Researcher: How can an antibody grip a site that mixes charged arginines, small polar side chains and an aromatic ring, when burying polar groups means stripping away their water? The target is a helix-turn-helix transcriptional regulator from Actinomycetes.

Target: MKATRVTNTIRAQRFAHGEMTQAELARRIGVSRQTVIAIEQGRYSPSLEMAFQIAQVFGVPLDSVFQYAAARTGGSDSDDTSNGNGNGTGTGTEGEVT

Starting antibody Fv: VH: QVQLQESGPGLVKPSETLSLTCTVSGFSASDYDVHWVRQAPGKGLEWLGVIDTELDTEYNTPFTSRLTISVDTSKNQFSLKLSSVTAADTAVYYCARDDGGDIPHWGQGTLVTVSS VL: EIVLTQSPDFQSVTPKEKVTITCRASQSVDILLHWYQQKPDQSPKLLIKHASTLASGIPSRFSGSGSGTDFTLTINSLEAEDAATYYCQQIFSIPWTFGQGTKLEIK

The predicted pose of the binder on its target:
């Protein structure tokens, strides 16, 4: 499998959510740590179902975690604060990362 | 060049603890997950467990009460201890480096026989 | 807990023939399945990673395919040196598991 054009912000999301380890994310979605590593590194694109499971762990919309570079503006992966619009669990005072 | 080499006693008595060392070179023990796999004579491969770069361990279910995997990064060595061994623990034991989910680098393996 | 069942357990094959080995998982592992070759008294050698990607240094006569629960290792034009035992392995979930092995012998 060639590397995917889908990018992700899983590392940033883990750190914003209590500095969650790859092992802990893996446990929450029922996979091995190596599965999480492969997804983070772009070596493997998850199924759609697994992508939604990952987003649900962080409580954010799917497109806050995974992006595709087909858009002319080039994804928004460079702006951590704009990515901070995680879902409504962001009792912004606590879950916000400055 | 990447190398892993298992070492330890080839014979262990029943009920005692099997202790193995995996000495690695060509990389730092702190930088890669390392797995342990065993193979009973004439049988298939059995995954035992892993220690990751954050020092978390995962063990295969039958071994959770008997198995300890650890690392000494100053010596570039991984260790496996398996307590309360029986003849069923007779096997070739391998350590193997995890390259982000694939395992291209294996040690040569060391045979451990459990016998009185 | 994911069981991998290989087929066949054993096959005697003539050189130059095409060989197909299957691996069936008890539940989906997506493409997170590897194939290994093991010769007597040797360590396993990685052949195929992620169902279909050839590992470094592996001859192109080896190929893999499949996703989900059904996977195939193919050896096109078998060579005498390909006599070995072949294992599939899933890395999708802990514990990692291996298939029971398929032994190939040359006629």
């Amino acid at each position: 499998m060639k590397a995917t054009r889908v990018t992700n912000t899983i590392r940033a999301q883990r750190f914003a959510h209590g500095e969650m380890t790859q092992a802990e994310l893996a446990r929450r979605i029922g996979v091995s740590r190596q599965t999480v590593i492969a997804i983070e590194q772009g070596r493997y694109s998850p199924s759609l179902e697994m992508a939604f499971q990952i987003a649900q762990v962080f409580g954010v919309p799917l497109d806050s975690v995974f992006q595709y570079a087909a858009a002319r503006t080039g994804g928004s992966d460079s702006d951590d604060t704009s990515n901070g619009n995680g879902n409504g669990t962001g009792t912004g005072t606590e879950g916000e990362v400055t | 060049q990447v190398q892993l080499q298992e070492s330890g006693p080839g014979l262990v008595k029943p009920s005692e603890t099997l202790s193995l060392t995996c000495t690695v070179s060509g990389f730092s023990a702190s930088d890669y997950d390392v797995h342990w796999v065993r193979q009973a004579p004439g049988k298939g491969l059995e995954w035992l467990g892993v220690i990751d770069t954050e020092l978390d361990t995962e063990y295969n279910t039958p071994f959770t009460s008997r198995l300890t995997i650890s690392v000494d990064t100053s010596k570039n060595q991984f260790s496996l201890k398996l307590s309360s061994v029986t003849a069923a623990d007779t096997a070739v034991y391998y350590c193997a480096r995890d390259d982000g989910g694939d395992i291209p680098h294996w040690g040569q393996g060391t045979l451990v026989t459990v016998s009185s | 807990e994911i069981v991998l069942t290989q087929s066949p357990d054993f096959q005697s094959v003539t050189p130059k023939e095409k060989v197909t080995i299957t691996c069936r998982a008890s539940q989906s592992v997506d493409i997170l399945l590897h194939w290994y070759q093991q010769k007597p008294d040797q360590s396993p050698k990685l052949l195929i990673k992620h169902a279909s990607t050839l590992a470094s240094g592996i001859p192109s006569r080896f190929s893999g395919s499949g996703s989900g629960t059904d996977f195939t290792l193919t050896i096109n034009s078998l060579e005498a040196e390909d006599a070995a035992t072949y294992y599939c392995q899933q890395i999708f979930s802990i514990p990692w598991t291996f298939g029971q092995g398929t032994k190939l012998e040359i006629k």

Modeller: All structures and binding effects here are predicted from modelled interfaces, not measured. Numbering runs sequentially along each chain, and each step is compared with the incumbent, the best design so far.

Researcher: True or false: light-chain S52D, in CDR-L2, strengthens binding.

Modeller: True, predicted binding improves. Serine has no steady contact, whereas aspartate rests against target M1 and hydrogen-bonds to its backbone. That may explain the gain, though contacts also shift elsewhere. S52D is kept.

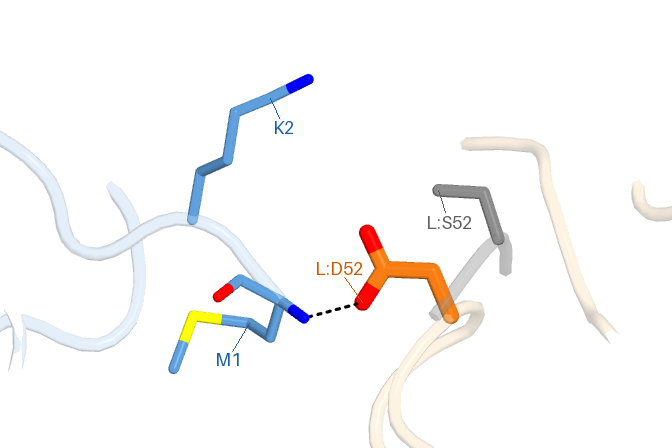
Light-chain S52D near target M1 and K2, with the old side chain gray, the new one orange and target residues blue. Throughout, dashed lines are the polar contacts of just the one model drawn; the text counts only contacts that most of the models share.

Researcher: Do light-chain T53E and I94N together improve complementarity?

Modeller: Yes, modelled binding improves greatly, and both are kept. In CDR-L2, position 53 trades a glancing contact with target M1 for a salt bridge to target R43. In CDR-L3, position 94 still lies against target S32, now with a polar side chain. Either substitution could be responsible.

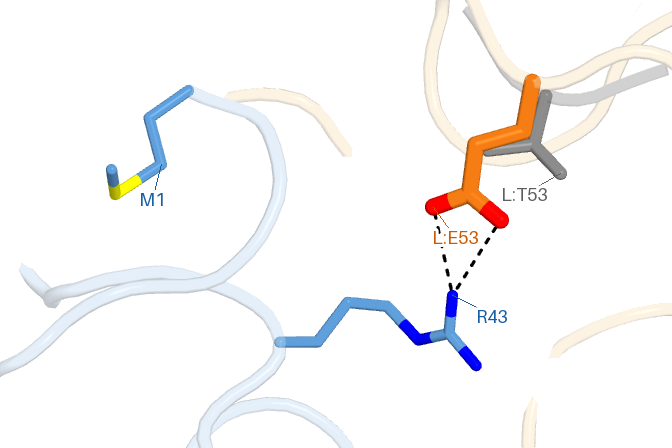
Light-chain T53E with target M1 and R43.

Researcher: Does heavy-chain D56E, in CDR-H2, reduce affinity?

Modeller: No, predicted affinity stays about level. The longer glutamate reaches target R27 for a salt bridge that aspartate lacks here, but the cost of shedding water may offset it. The incumbent stays.

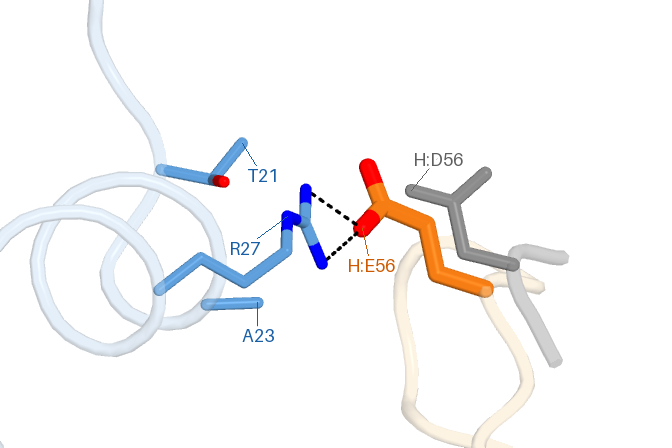
Heavy-chain D56E with target T21, A23 and R27.

Researcher: How does light-chain D52N affect recognition?

Modeller: Computed recognition looks essentially the same. The incumbent's aspartate now only grazes target K2, and asparagine grazes target M1, so the charge seems dispensable. Aspartate remains.

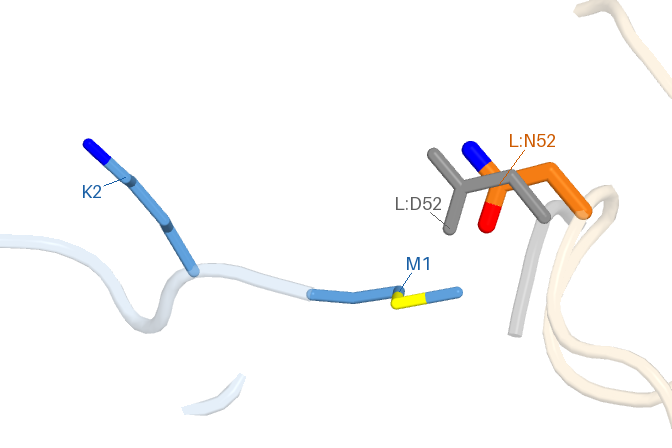
Light-chain D52N with target M1 and K2.

Researcher: Does heavy-chain S30W, in CDR-H1, raise, lower or preserve binding?

Modeller: It preserves predicted binding. Neither residue steadily touches the target, so the large ring apparently has nothing to grip. It is not kept.

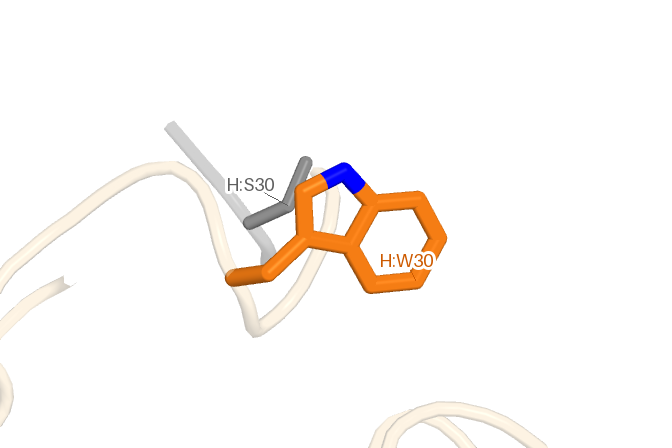
Heavy-chain S30W, with no target residue close enough to draw.

Researcher: Classify light-chain W96L, in CDR-L3, as affinity-enhancing, affinity-reducing or neutral.

Modeller: Affinity-enhancing, by prediction. Tryptophan presses against target Q34, while leucine only brushes it and S32. Heavy-chain D33 and D98 lose some contact with Q34, but heavy-chain E54, D56 and E58 gain contacts with target T21, A23 and R27, respectively. Less bulk may let CDR-H2 settle closer. This becomes the incumbent.

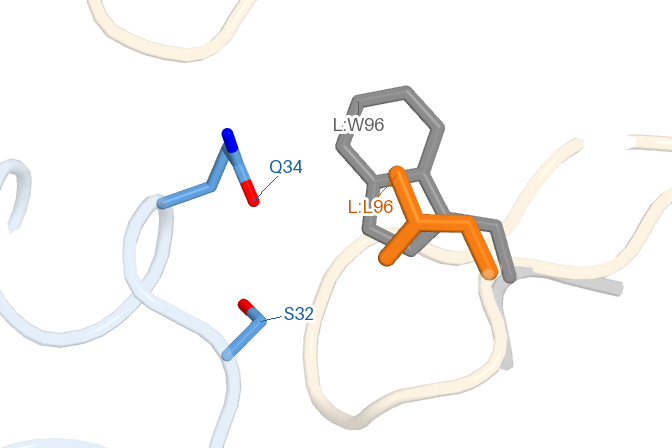
Light-chain W96L with target S32 and Q34.

Researcher: True or false: heavy-chain E54H strengthens binding.

Modeller: False; modelled binding is essentially unchanged. Both side chains lie against target T21, suggesting that this CDR-H2 contact needs no negative charge. Glutamate stays.

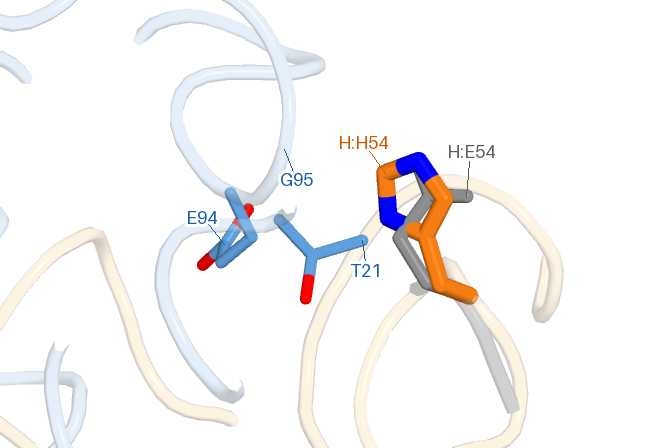
Heavy-chain E54H with target T21, E94 and G95, the old binder overlaid on the new pose.

Researcher: Do heavy-chain T53E and D56E, both in CDR-H2, improve complementarity?

Modeller: No, predicted binding hardly moves. Position 53 exchanges a hydrogen bond to target R33 for a salt bridge. Position 56 keeps the bridge it now has to target R27, swapping contact with A23 for a hydrogen bond to T21. Both arginines are already paired, perhaps leaving little to gain. Neither substitution is kept.

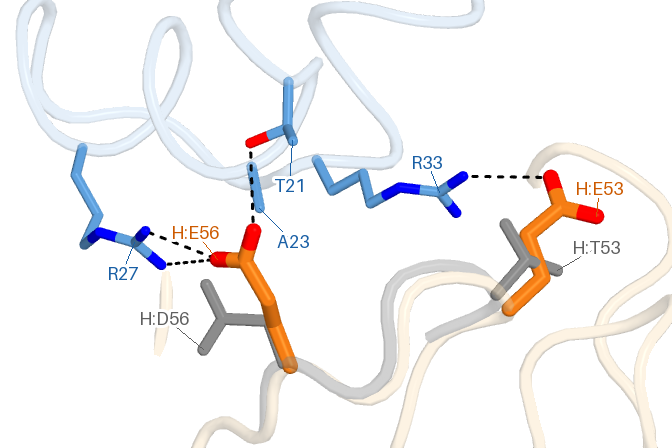
Heavy-chain T53E and D56E with target T21, A23, R27 and R33.

Researcher: Do heavy-chain S30A and E58A reduce affinity?

Modeller: No, they leave computed affinity much as it is. Position 30 still has no steady contact. Position 58 loses its salt bridge to target R27, but heavy-chain D56 also pairs with that arginine and may suffice. The incumbent stands.

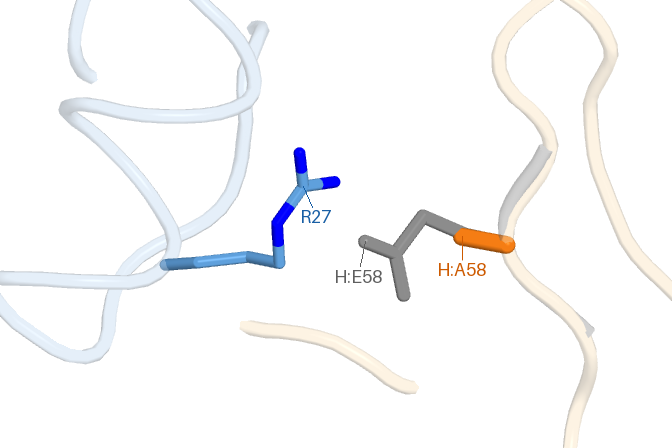
Heavy-chain E58A with target R27.

Researcher: Help me understand the effect of heavy-chain H35P and D56I on recognition.

Modeller: Predicted recognition suffers, so both are dropped. Isoleucine only skims target T21 and A23, and target R27 loses its bridges to both heavy-chain 56 and 58. Proline removes a faint contact with target Q34 and may distort the backbone at the end of CDR-H1. Their effects cannot be separated.

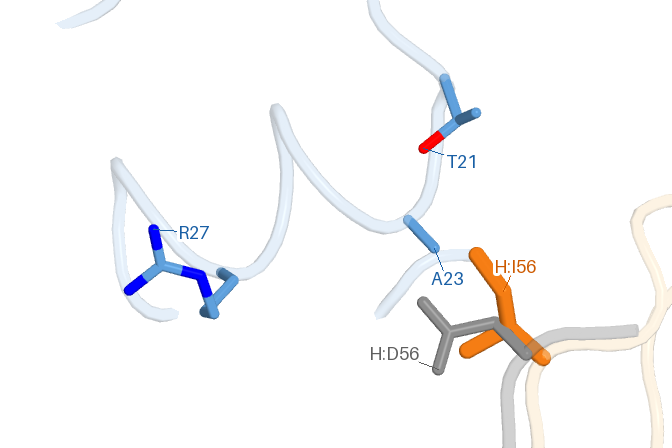
Heavy-chain D56I with target T21, A23 and R27.

Researcher: Indicate whether light-chain H50D, in CDR-L2, raises, lowers or preserves binding.

Modeller: It is expected to preserve it. Histidine leans on target R43, while aspartate forms a salt bridge there and a backbone hydrogen bond to target K2. The backbone of heavy-chain G100 also bonds to R43. These contacts do not explain the flat result, and histidine stays.

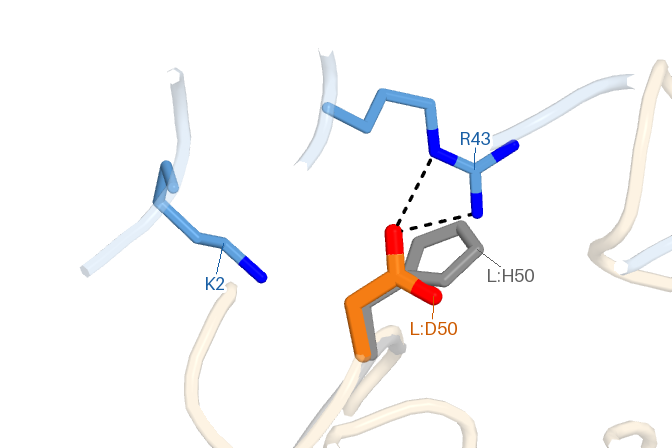
Light-chain H50D with target K2 and R43, the old binder overlaid on the new pose.

Researcher: Is light-chain N94F with L96N affinity-enhancing, affinity-reducing or neutral?

Modeller: Neutral, as modelled. Phenylalanine extends the contact with target S32 to R33, and asparagine replaces leucine's light touch with a hydrogen bond to target Q34. Gains and costs may cancel within CDR-L3. Neither is kept.

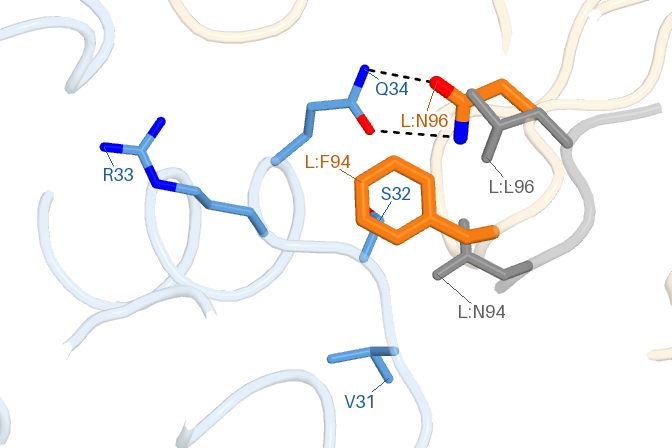
Light-chain N94F and L96N with target V31, S32, R33 and Q34.

Researcher: True or false: light-chain S93V, in the same loop, strengthens binding.

Modeller: False; predicted binding is about the same. Both residues merely graze target G30, V31 and S32, so valine probably buries little extra surface. Serine remains.

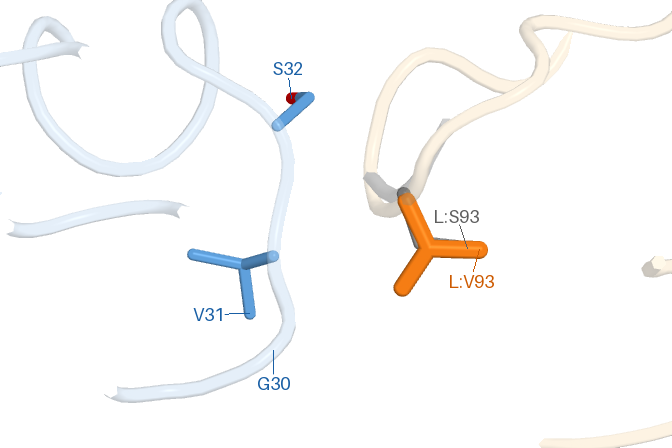
Light-chain S93V with target G30, V31 and S32.

Researcher: Do heavy-chain D98F and light-chain D30N improve complementarity?

Modeller: No, computed binding worsens sharply, and both are dropped. In CDR-H3, phenylalanine loses aspartate's hydrogen bond to target Q34 and finds no steady contact, although heavy-chain D33 gains a bond to Q34. In CDR-L1, asparagine still lies against target Y44 but hydrogen-bonds to the S45 backbone instead. Either lost bond, or the lost negative charge, could matter.

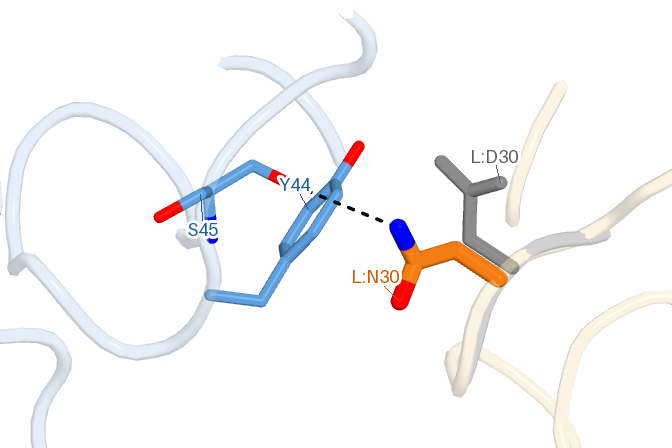
Light-chain D30N with target Y44 and S45.

Researcher: Do light-chain L32T and N94I reduce affinity?

Modeller: Yes, predicted affinity falls steeply. In CDR-L1, the shorter threonine keeps leucine's contact with target Y44 but loses T35. The hydrogen bond from light-chain D30 to Y44 also goes, as does heavy-chain D56's contact with target A23. Position 94 still meets target S32, but its reversion could contribute. The incumbent holds.

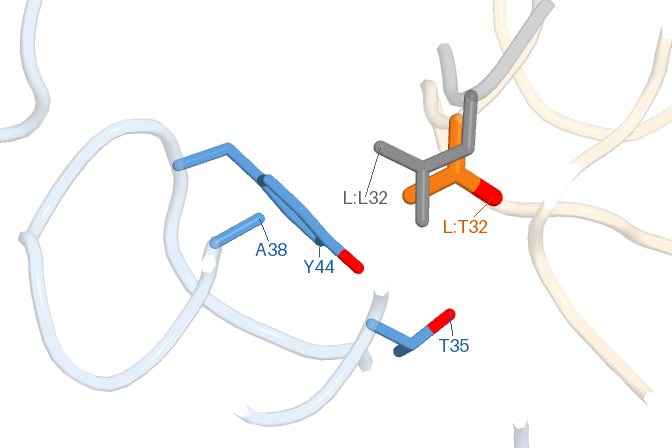
Light-chain L32T with target T35, A38 and Y44.

Researcher: What does heavy-chain G100D, in CDR-H3, do to recognition?

Modeller: Modelled recognition looks much the same. Glycine scarcely reaches target I37 and Q41, while aspartate sits against both and hydrogen-bonds to Q41. Placing a charge beside nonpolar I37 may cancel that benefit, and glycine stays.

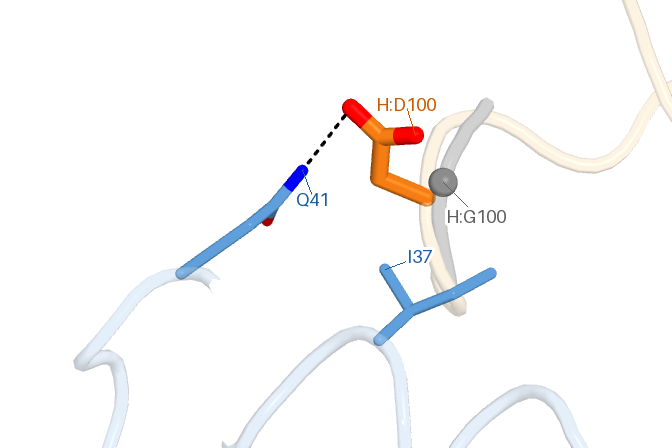
Heavy-chain G100D with target I37 and Q41.

Researcher: Which design is best overall?

Modeller: The one carrying light-chain S52D, T53E, I94N and W96L. It is predicted to bind far better than the start, with a confidently modelled interface.

Its sequence: VH: QVQLQESGPGLVKPSETLSLTCTVSGFSASDYDVHWVRQAPGKGLEWLGVIDTELDTEYNTPFTSRLTISVDTSKNQFSLKLSSVTAADTAVYYCARDDGGDIPHWGQGTLVTVSS VL: EIVLTQSPDFQSVTPKEKVTITCRASQSVDILLHWYQQKPDQSPKLLIKHADELASGIPSRFSGSGSGTDFTLTINSLEAEDAATYYCQQIFSNPLTFGQGTKLEIK

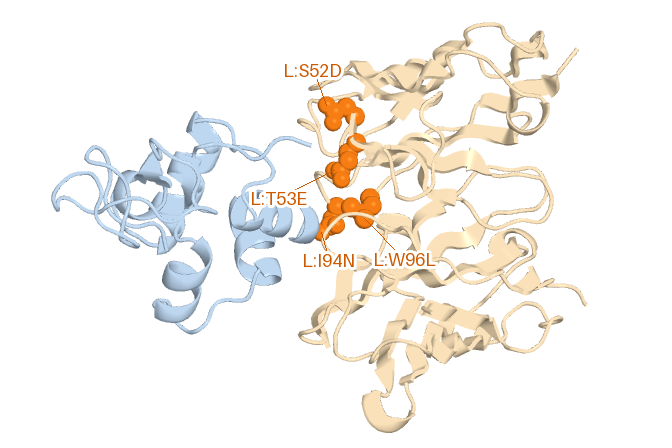
The final complex, with the target pale blue, the binder pale orange and side chains that differ from the start as orange spheres.

Researcher: What does this target want from a binder?

Modeller: The predictions favor acidic partners for its arginines: heavy-chain D33 and D52 at target R33, and heavy-chain D56 at target R27, where glutamate also serves and heavy-chain E58 seems dispensable. They favor hydrogen-bonding aspartates at heavy-chain 98 and light-chain 30, facing target Q34 and Y44. Nonpolar light-chain I31 and L32 cover Y44, while light-chain F92 covers target V31, T35 and M50 and bonds through its backbone to S32 and T35.

Light-chain 96 does better with leucine than tryptophan. Light-chain E53 and N94 help as a pair, though the bridge from E53 to target R43 is not a steady feature of the final model.

Judging from paired substitutions, avoid leaving target R27 unpaired, putting proline at heavy-chain 35, removing the aspartates facing Q34 and Y44, or shrinking light-chain L32. Extra contacts alone often bring no predicted gain.